# Substitutions in an antibody Fv against a cyanovirin-N domain protein

The target is a cyanovirin-N domain-containing protein from Eurotiales.

Target sequence: MSFHQSSEDIHIRQEDGSTMLLARVRNNAGQLIQRKIRLDDHIGNTDGWFIWGGNNFTRTARNIALEHTQYGPKLCADLEMRDGGSRGRQGVMLSDKIGNEDGHLRFLGP

Starting Fv, with the heavy and light chains each numbered sequentially: VH: QVQLQQSGGGSVKPGGSLKLSCSASGFNFYGGLMSWVRQTPEKRLEWVASMASEEKIFYPDTVKGRFTISRDTVKNIVYLQMSSLRSEDTAMYYCVRDELFEEYWGQGTTVTVSS VL: DVLLTQTPLSLPVSLGEQASISCRSSQSLVGSRGKSNLEWYLQKPGQSPKLLIYKTSDRASGVPDRFSGSGSGTDFTLKISRVEAEDLGIYYCFQVVHLPYTFGGGTKLEIK

Modelled complex:
Amino acid sequence: MSFHQSSEDIHIRQEDGSTMLLARVRNNAGQLIQRKIRLDDHIGNTDGWFIWGGNNFTRTARNIALEHTQYGPKLCADLEMRDGGSRGRQGVMLSDKIGNEDGHLRFLGP
Amino acid sequence: QVQLQQSGGGSVKPGGSLKLSCSASGFNFYGGLMSWVRQTPEKRLEWVASMASEEKIFYPDTVKGRFTISRDTVKNIVYLQMSSLRSEDTAMYYCVRDELFEEYWGQGTTVTVSS
Amino acid sequence: DVLLTQTPLSLPVSLGEQASISCRSSQSLVGSRGKSNLEWYLQKPGQSPKLLIYKTSDRASGVPDRFSGSGSGTDFTLKISRVEAEDLGIYYCFQVVHLPYTFGGGTKLEIK
């Protein structure tokens, strides 16, 4: 089950030059526990694309936002390319690689 | 400390194949653009491949269809598979990692294509 | 393909003098955000090339401020205000605005 289906109050916040994902995450006992995960540890920007398994995307991103879609939370931003240009607004579905392991947010690997 | 260590060069006859390796350490392997750049005996520099991900790979027409960039994310190695080699492919081959204007170059690997 | 033409091909200088290297592009290097984008590299003897300048005028990490880049559109210049022995080698311009990415032919900076 994708983490967004077992979590409430899913949002992002900028902290210390990084983007944090925050949510109240349901554990196996049914309790909702406030958790956060640093997205910059697991998401990067390579030539204007979001890359799972990269890092530090925030320092090269603008207009960072979370969109709540019927398929889960989508991280969106404008990402700097090597040529100084832009590929337009980029997005990545967080539930593709963020999971809930007994009430803990976990990066599932790229 | 980012380090790129290259291997796999050598001499081959025209029409032959070689696979170059670039072993990476000191950074997250998934981040950054990986590229191959070659330097001819005349000291001209030529870009030959770039890879942002397995689905975002670019080549110039001079090598497209003959050269393939790939990576092994478990071993942290970037490869350049070269086939149908020609004398004009004789060069020093560098692997390059670009982390948005922080660039790291390998030491170079010589490829010689001659009869 | 974009042709980058560097002048001069060889530039003899005395230590402490100013050096100026030109790069002319066969096509505009104005990127999608309306700014010109050209890179400069130095290859010292026996070493791999090293990035000096990106985005036409921004110095790479660790590059001394005696190096400056300028230009727009198709015409670009690298200047070295006071040449030091460690600056000797071959300078290349490089563009990533148009595929395929291309280098200039090089300018060898050497002592008179």

All structures and changes in binding described here are computed predictions, not measurements.

## Trial 1: light S32T+R33T

How does light S32T+R33T alter the way the starting design, the first parent, recognises the target?

Result: Predicted recognition is essentially unchanged.

In CDR-L1, light T32 hydrogen-bonds to the backbone of target S86, while light T33 hydrogen-bonds to the backbone of target G84 and rests against G85. Small polar side chains suit the accessible backbone of such a glycine-rich loop. The parent cannot be placed reliably on the target, however, so it is unclear whether these contacts are gains. Neither substitution is kept.

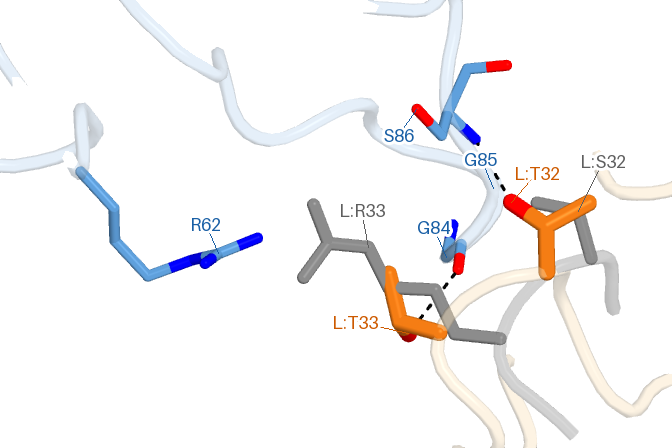
Light S32T+R33T near target R62, G84, G85 and S86, with old side chains in gray, new ones in orange and target residues in blue. Throughout, dashed lines are the polar contacts of just the one model drawn; some don't hold up in repeat predictions, and the text doesn't count them.

## Trial 2: heavy K56W + light Y101K

Is heavy K56W + light Y101K likely to strengthen binding?

Result: No, the pair is predicted to be about neutral.

Heavy W56 in CDR-H2 lies against target W49, one aromatic ring system meeting another. Light K101 in CDR-L3 finds no lasting partner on the target. A gain at one site could be offsetting a loss at the other, but the trial cannot separate them. The parent stays.

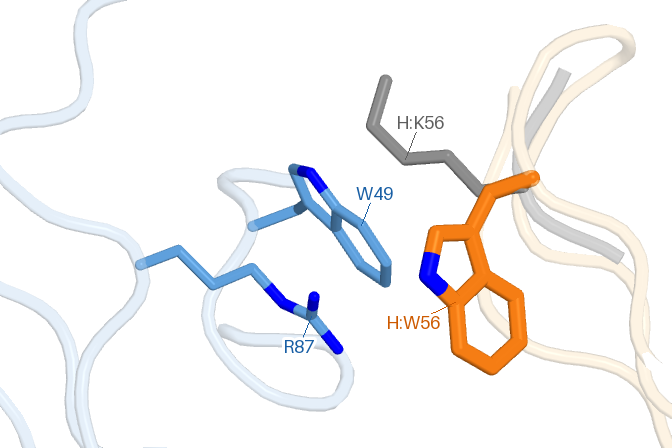
Heavy K56W near target W49 and R87, with the old binder laid onto the new pose.

## Trial 3: heavy G32N

In terms of binding, is heavy G32N an improvement on the parent or a regression?

Result: A predicted regression.

This substitution puts a polar amide at a CDR-H1 position that has no side chain in the parent. Neither version has a dependable modelled position on the target, so contacts cannot explain the decline. Glycine is retained.

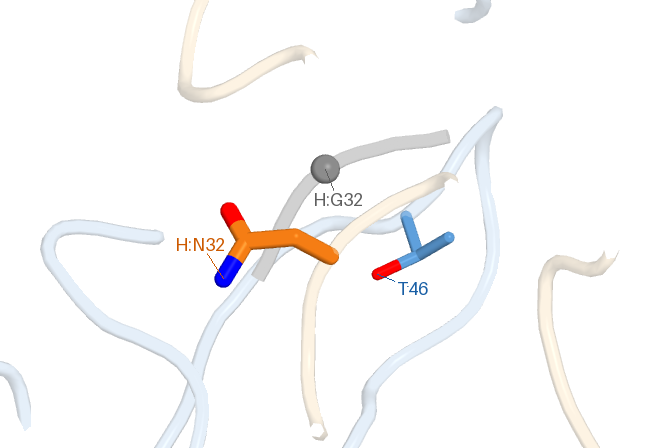
Heavy G32N shown with target T46.

## Trial 4: heavy G32Q

What is the expected effect of heavy G32Q on binding?

Result: Negative.

Glutamine carries the same amide as asparagine, one carbon farther out, and the binding geometry again remains unresolved. The two trials suggest that an amide is unhelpful here at either length, though they do not show why. The substitution is dropped.

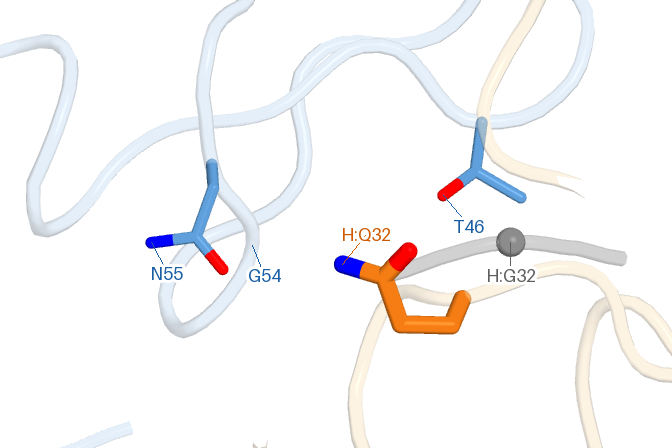
Heavy G32Q shown with target T46, G54 and N55.

## Trial 5: heavy K56M

Which better describes heavy K56M: a stronger binder than the parent, or a weaker one?

Result: A weaker one, as modelled.

Methionine keeps a long, flexible side chain in CDR-H2 but removes the positive charge. No trustworthy arrangement of the complex emerges before or after, so the loss cannot be tied to a contact. The parent is unchanged.

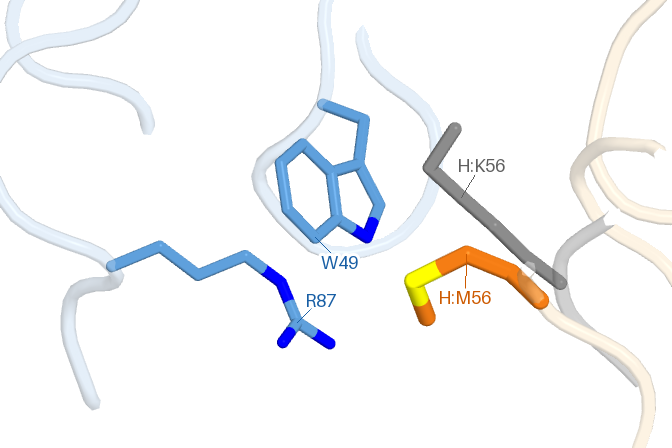
Heavy K56M shown with target W49 and R87.

## Trial 6: heavy A52I

Is the effect of heavy A52I on affinity positive, negative or null?

Result: The computed effect is negative.

Isoleucine replaces a methyl group in CDR-H2 with a larger, branched side chain. The position may have little room to spare, but that is only an inference, since the placement of both designs is uncertain. Alanine stays.

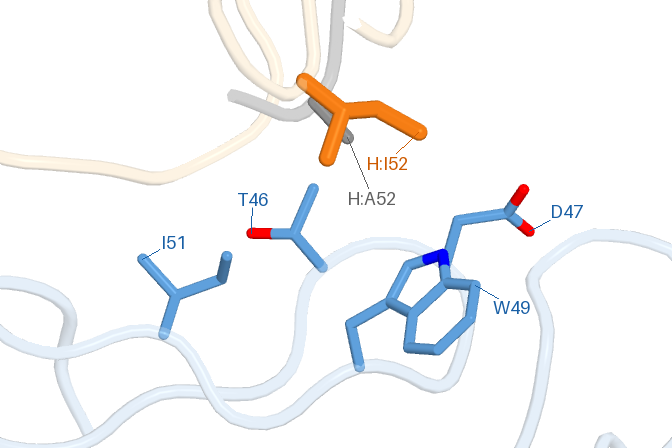
Heavy A52I shown with target T46, D47, W49 and I51.

## Trial 7: heavy K56R+D98W

How does heavy K56R+D98W change recognition of the target?

Result: Predicted recognition improves greatly.

Unlike its parent, this variant settles into a well-defined position. Heavy R56 lies against target W49, and heavy W98 in CDR-H3 lies against target R82. Each contact pairs an arginine with a tryptophan, a combination that can offer both broad packing and cation–π attraction. That chemistry plausibly contributes, but neither substitution can be credited alone. Both are carried forward in the new parent.

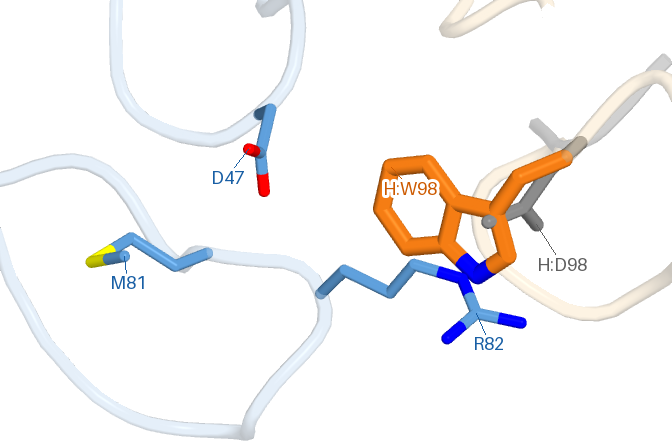
Heavy D98W shown with target D47, M81 and R82.

## Trial 8: heavy G32P+L100Y

Is heavy G32P+L100Y likely to tighten binding?

Result: No, modelled binding stays about the same.

Heavy P32 only grazes target T46, as the glycine does. In CDR-H3, heavy L100 contacts target T60, and the larger tyrosine extends to target R59 and E80 as well. Elsewhere, heavy Y30 meets target I51, heavy L33 meets target R82, and the backbone of heavy G31 hydrogen-bonds to target T46. These added contacts bring no clear advantage, and the parent stands.

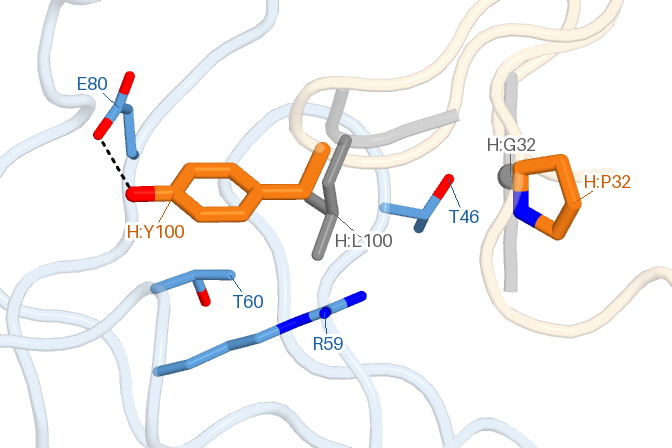
Heavy G32P+L100Y shown with target T46, R59, T60 and E80.

## Trial 9: heavy E103D

Is heavy E103D a step forward or a step back from the parent?

Result: A large step back in predicted binding.

Heavy E103 in CDR-H3 only just reaches target R82. Aspartate has the same charge but is one carbon shorter, and it keeps no consistent target contact. Light S32 also loses its hydrogen bond to the backbone of target S86. New contacts do appear: heavy L100 with target R82, light R33 with target G84, and a hydrogen bond from light N37 to the target R82 backbone.

Glutamate's reach toward the positive charge probably matters, although so faint a contact does not fully explain so large a loss. Glutamate is retained.

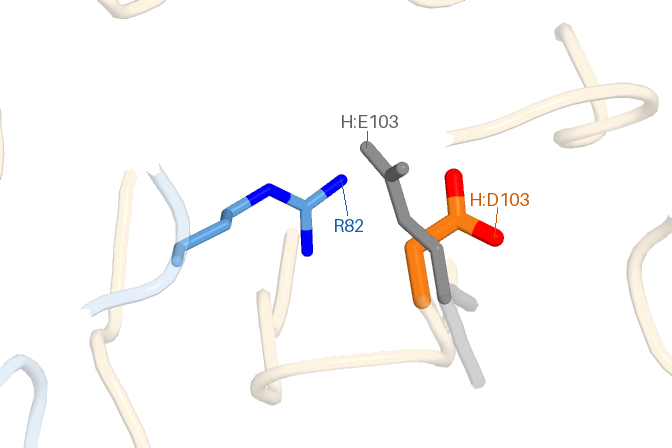
Heavy E103D shown with target R82.

## Trial 10: light N37S

What, is the predicted effect of light N37S on binding?

Result: Positive.

At this CDR-L1 position, both asparagine and serine sit against target D83 and hydrogen-bond to its backbone. The unchanged contacts do not account for the gain, though the smaller serine may make the same bond with less crowding. Light N37S joins the parent.

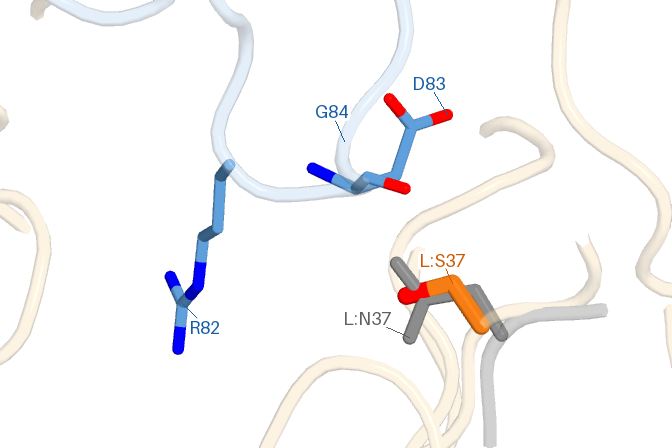
Light N37S shown with target R82, D83 and G84.

## Trial 11: heavy Y30F+A52Y

Does heavy Y30F+A52Y make a stronger binder than the parent, or a weaker one?

Result: A weaker one, according to the prediction.

Heavy F30 in CDR-H1 preserves the tyrosine's contacts with target G53 and P110. Heavy Y52 keeps alanine's backbone hydrogen bond to target T46 and its contact with W49, and its ring also presses on target T46 and D47. Across the interface, light K55 gains contact with target R82, while light V96 loses target R82 and D83.

Bulk at heavy 52 may shift how the Fv sits, which would agree with heavy A52I, but a cost from heavy Y30F cannot be excluded. Neither is kept.

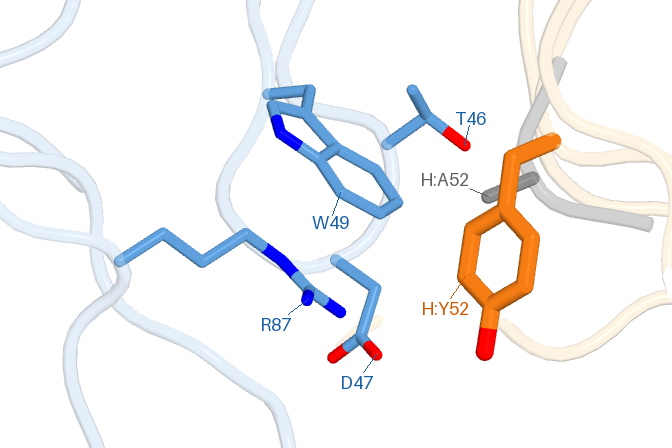
Heavy A52Y shown with target T46, D47, W49 and R87.

## Trial 12: heavy F58I

Does heavy F58I have a positive, negative or null effect on affinity?

Result: The expected effect is strongly negative.

In the parent, heavy F58 in CDR-H2 rests against target W49. With isoleucine, the binder no longer has a reliable placement. Both residues are hydrophobic, so the flat shape and reach of the aromatic ring appear to be what suits the tryptophan. Phenylalanine stays.

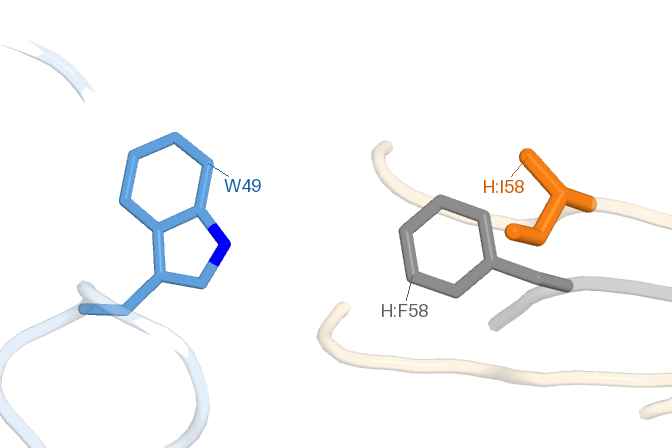
Heavy F58I shown with target W49.

## Trial 13: light G31N

What does light G31N do to recognition of the target?

Result: Modelled recognition improves.

Light G31 in CDR-L1 merely brushes target D83. Asparagine hydrogen-bonds to that residue's backbone and lies against target G85, and nearby light R33 gains a salt bridge with target E80. The amide seems to satisfy a backbone group that glycine leaves unused, perhaps steadying the two loops against each other. Light G31N is carried forward.

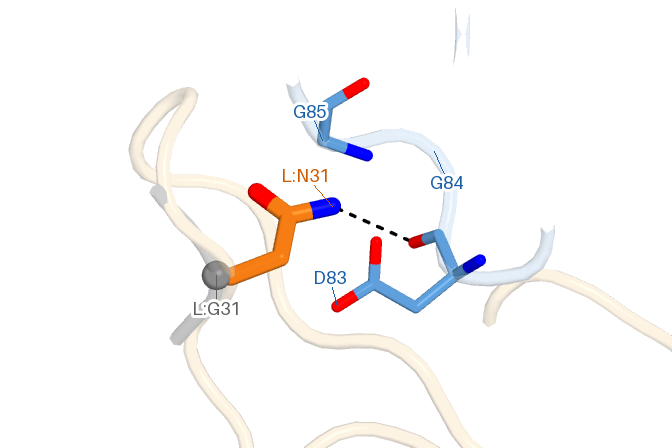
Light G31N shown with target D83, G84 and G85.

## Trial 14: heavy S53D+R56L

Is heavy S53D+R56L likely to give stronger binding?

Result: Yes, stronger binding is predicted.

In CDR-H2, heavy S53 scarcely reaches target I51, whereas aspartate packs against it. Heavy L56 takes over arginine's contact with target W49, offering a nonpolar surface to the ring. The hydrogen bond to target T46 passes from the backbone of heavy A52 to that of heavy G32, and heavy L33 and A52 both close against that threonine. Meanwhile, heavy L100 loses target T60 and heavy F101 loses target R59.

A closer fit along the target strand may outweigh those losses, though the share due to each substitution is unknown. Both enter the parent.

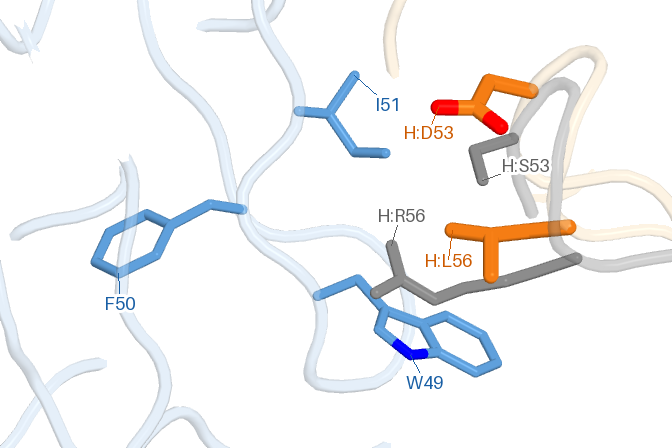
Heavy S53D+R56L shown with target W49, F50 and I51.

## Trial 15: heavy L56V + light S32N

For binding, is heavy L56V + light S32N an improvement or a regression?

Result: A large computed regression.

Heavy V56 still touches target W49, and light N32 keeps serine's hydrogen bond to the backbone of target S86. The differences lie elsewhere: heavy A52 loses its packing with target T46 and W49, and heavy D53 loses target I51, although the heavy G31 backbone gains a hydrogen bond to target T46. The shorter, β-branched valine may unsettle CDR-H2, but the light substitution could also contribute. The parent is retained.

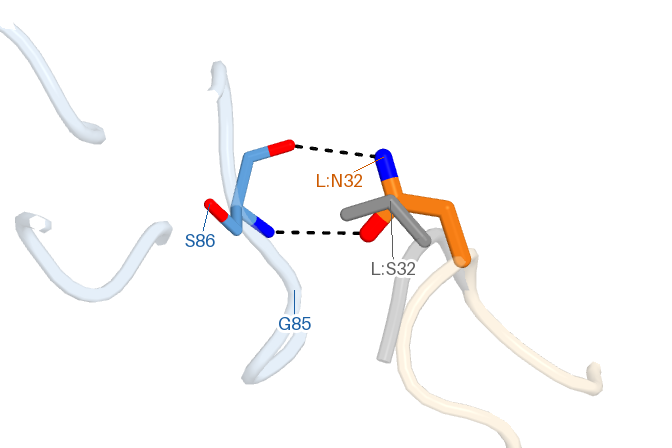
Light S32N shown with target G85 and S86.

## Which design ranks highest?

The variant from trial 14 ranks highest, carrying heavy S53D+K56L+D98W and light G31N+N37S relative to the start. It is predicted to bind far better than the starting design, and its interface is modelled with confidence.

Final sequence: VH: QVQLQQSGGGSVKPGGSLKLSCSASGFNFYGGLMSWVRQTPEKRLEWVASMADEELIFYPDTVKGRFTISRDTVKNIVYLQMSSLRSEDTAMYYCVRWELFEEYWGQGTTVTVSS VL: DVLLTQTPLSLPVSLGEQASISCRSSQSLVNSRGKSSLEWYLQKPGQSPKLLIYKTSDRASGVPDRFSGSGSGTDFTLKISRVEAEDLGIYYCFQVVHLPYTFGGGTKLEIK

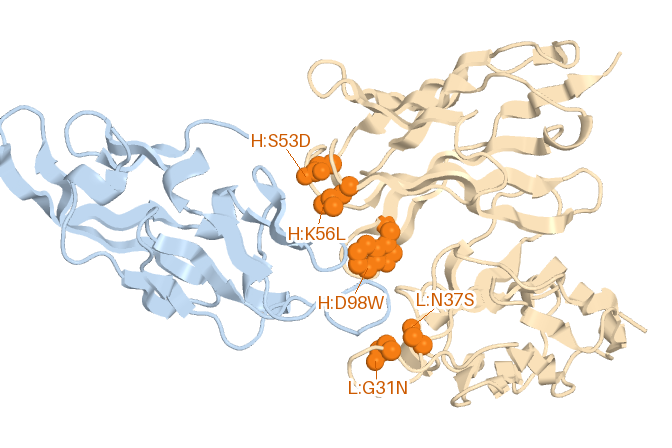
The whole final complex, with the target in pale blue, the binder in pale orange and side chains that differ from the start as orange spheres.

## What does this target want from a binder?

The predictions favor close packing around target T46, W49 and I51. Target W49 is best served by an aromatic ring at heavy 58 and a small alanine at heavy 52, with leucine at heavy 56 favored in combination with aspartate at heavy 53. Heavy G32 supplies a backbone hydrogen bond to target T46, while heavy N28 and Y30 cover the neighboring patch of target G53, N55 and P110.

They also favor surrounding target R82 with aromatic and acidic side chains. Heavy W98 and light V96 pack against it, heavy E103 and light E39 form salt bridges, and light Y41 adds a hydrogen bond. The target backbone from D83 to S86 suits small polar residues, namely light N31, S32 and S37. Beside it, the positive charges of light R33 and K55 pair with target D78 and E80, respectively.

The predictions argue against amides at heavy 32, added bulk at heavy 52, loss of the ring at heavy 58 and a shorter acid at heavy 103. They also disfavor methionine at heavy 56 in the starting design, and valine there together with light S32N. Additional contacts alone do not ensure better predicted binding, and even a conservative substitution can be costly.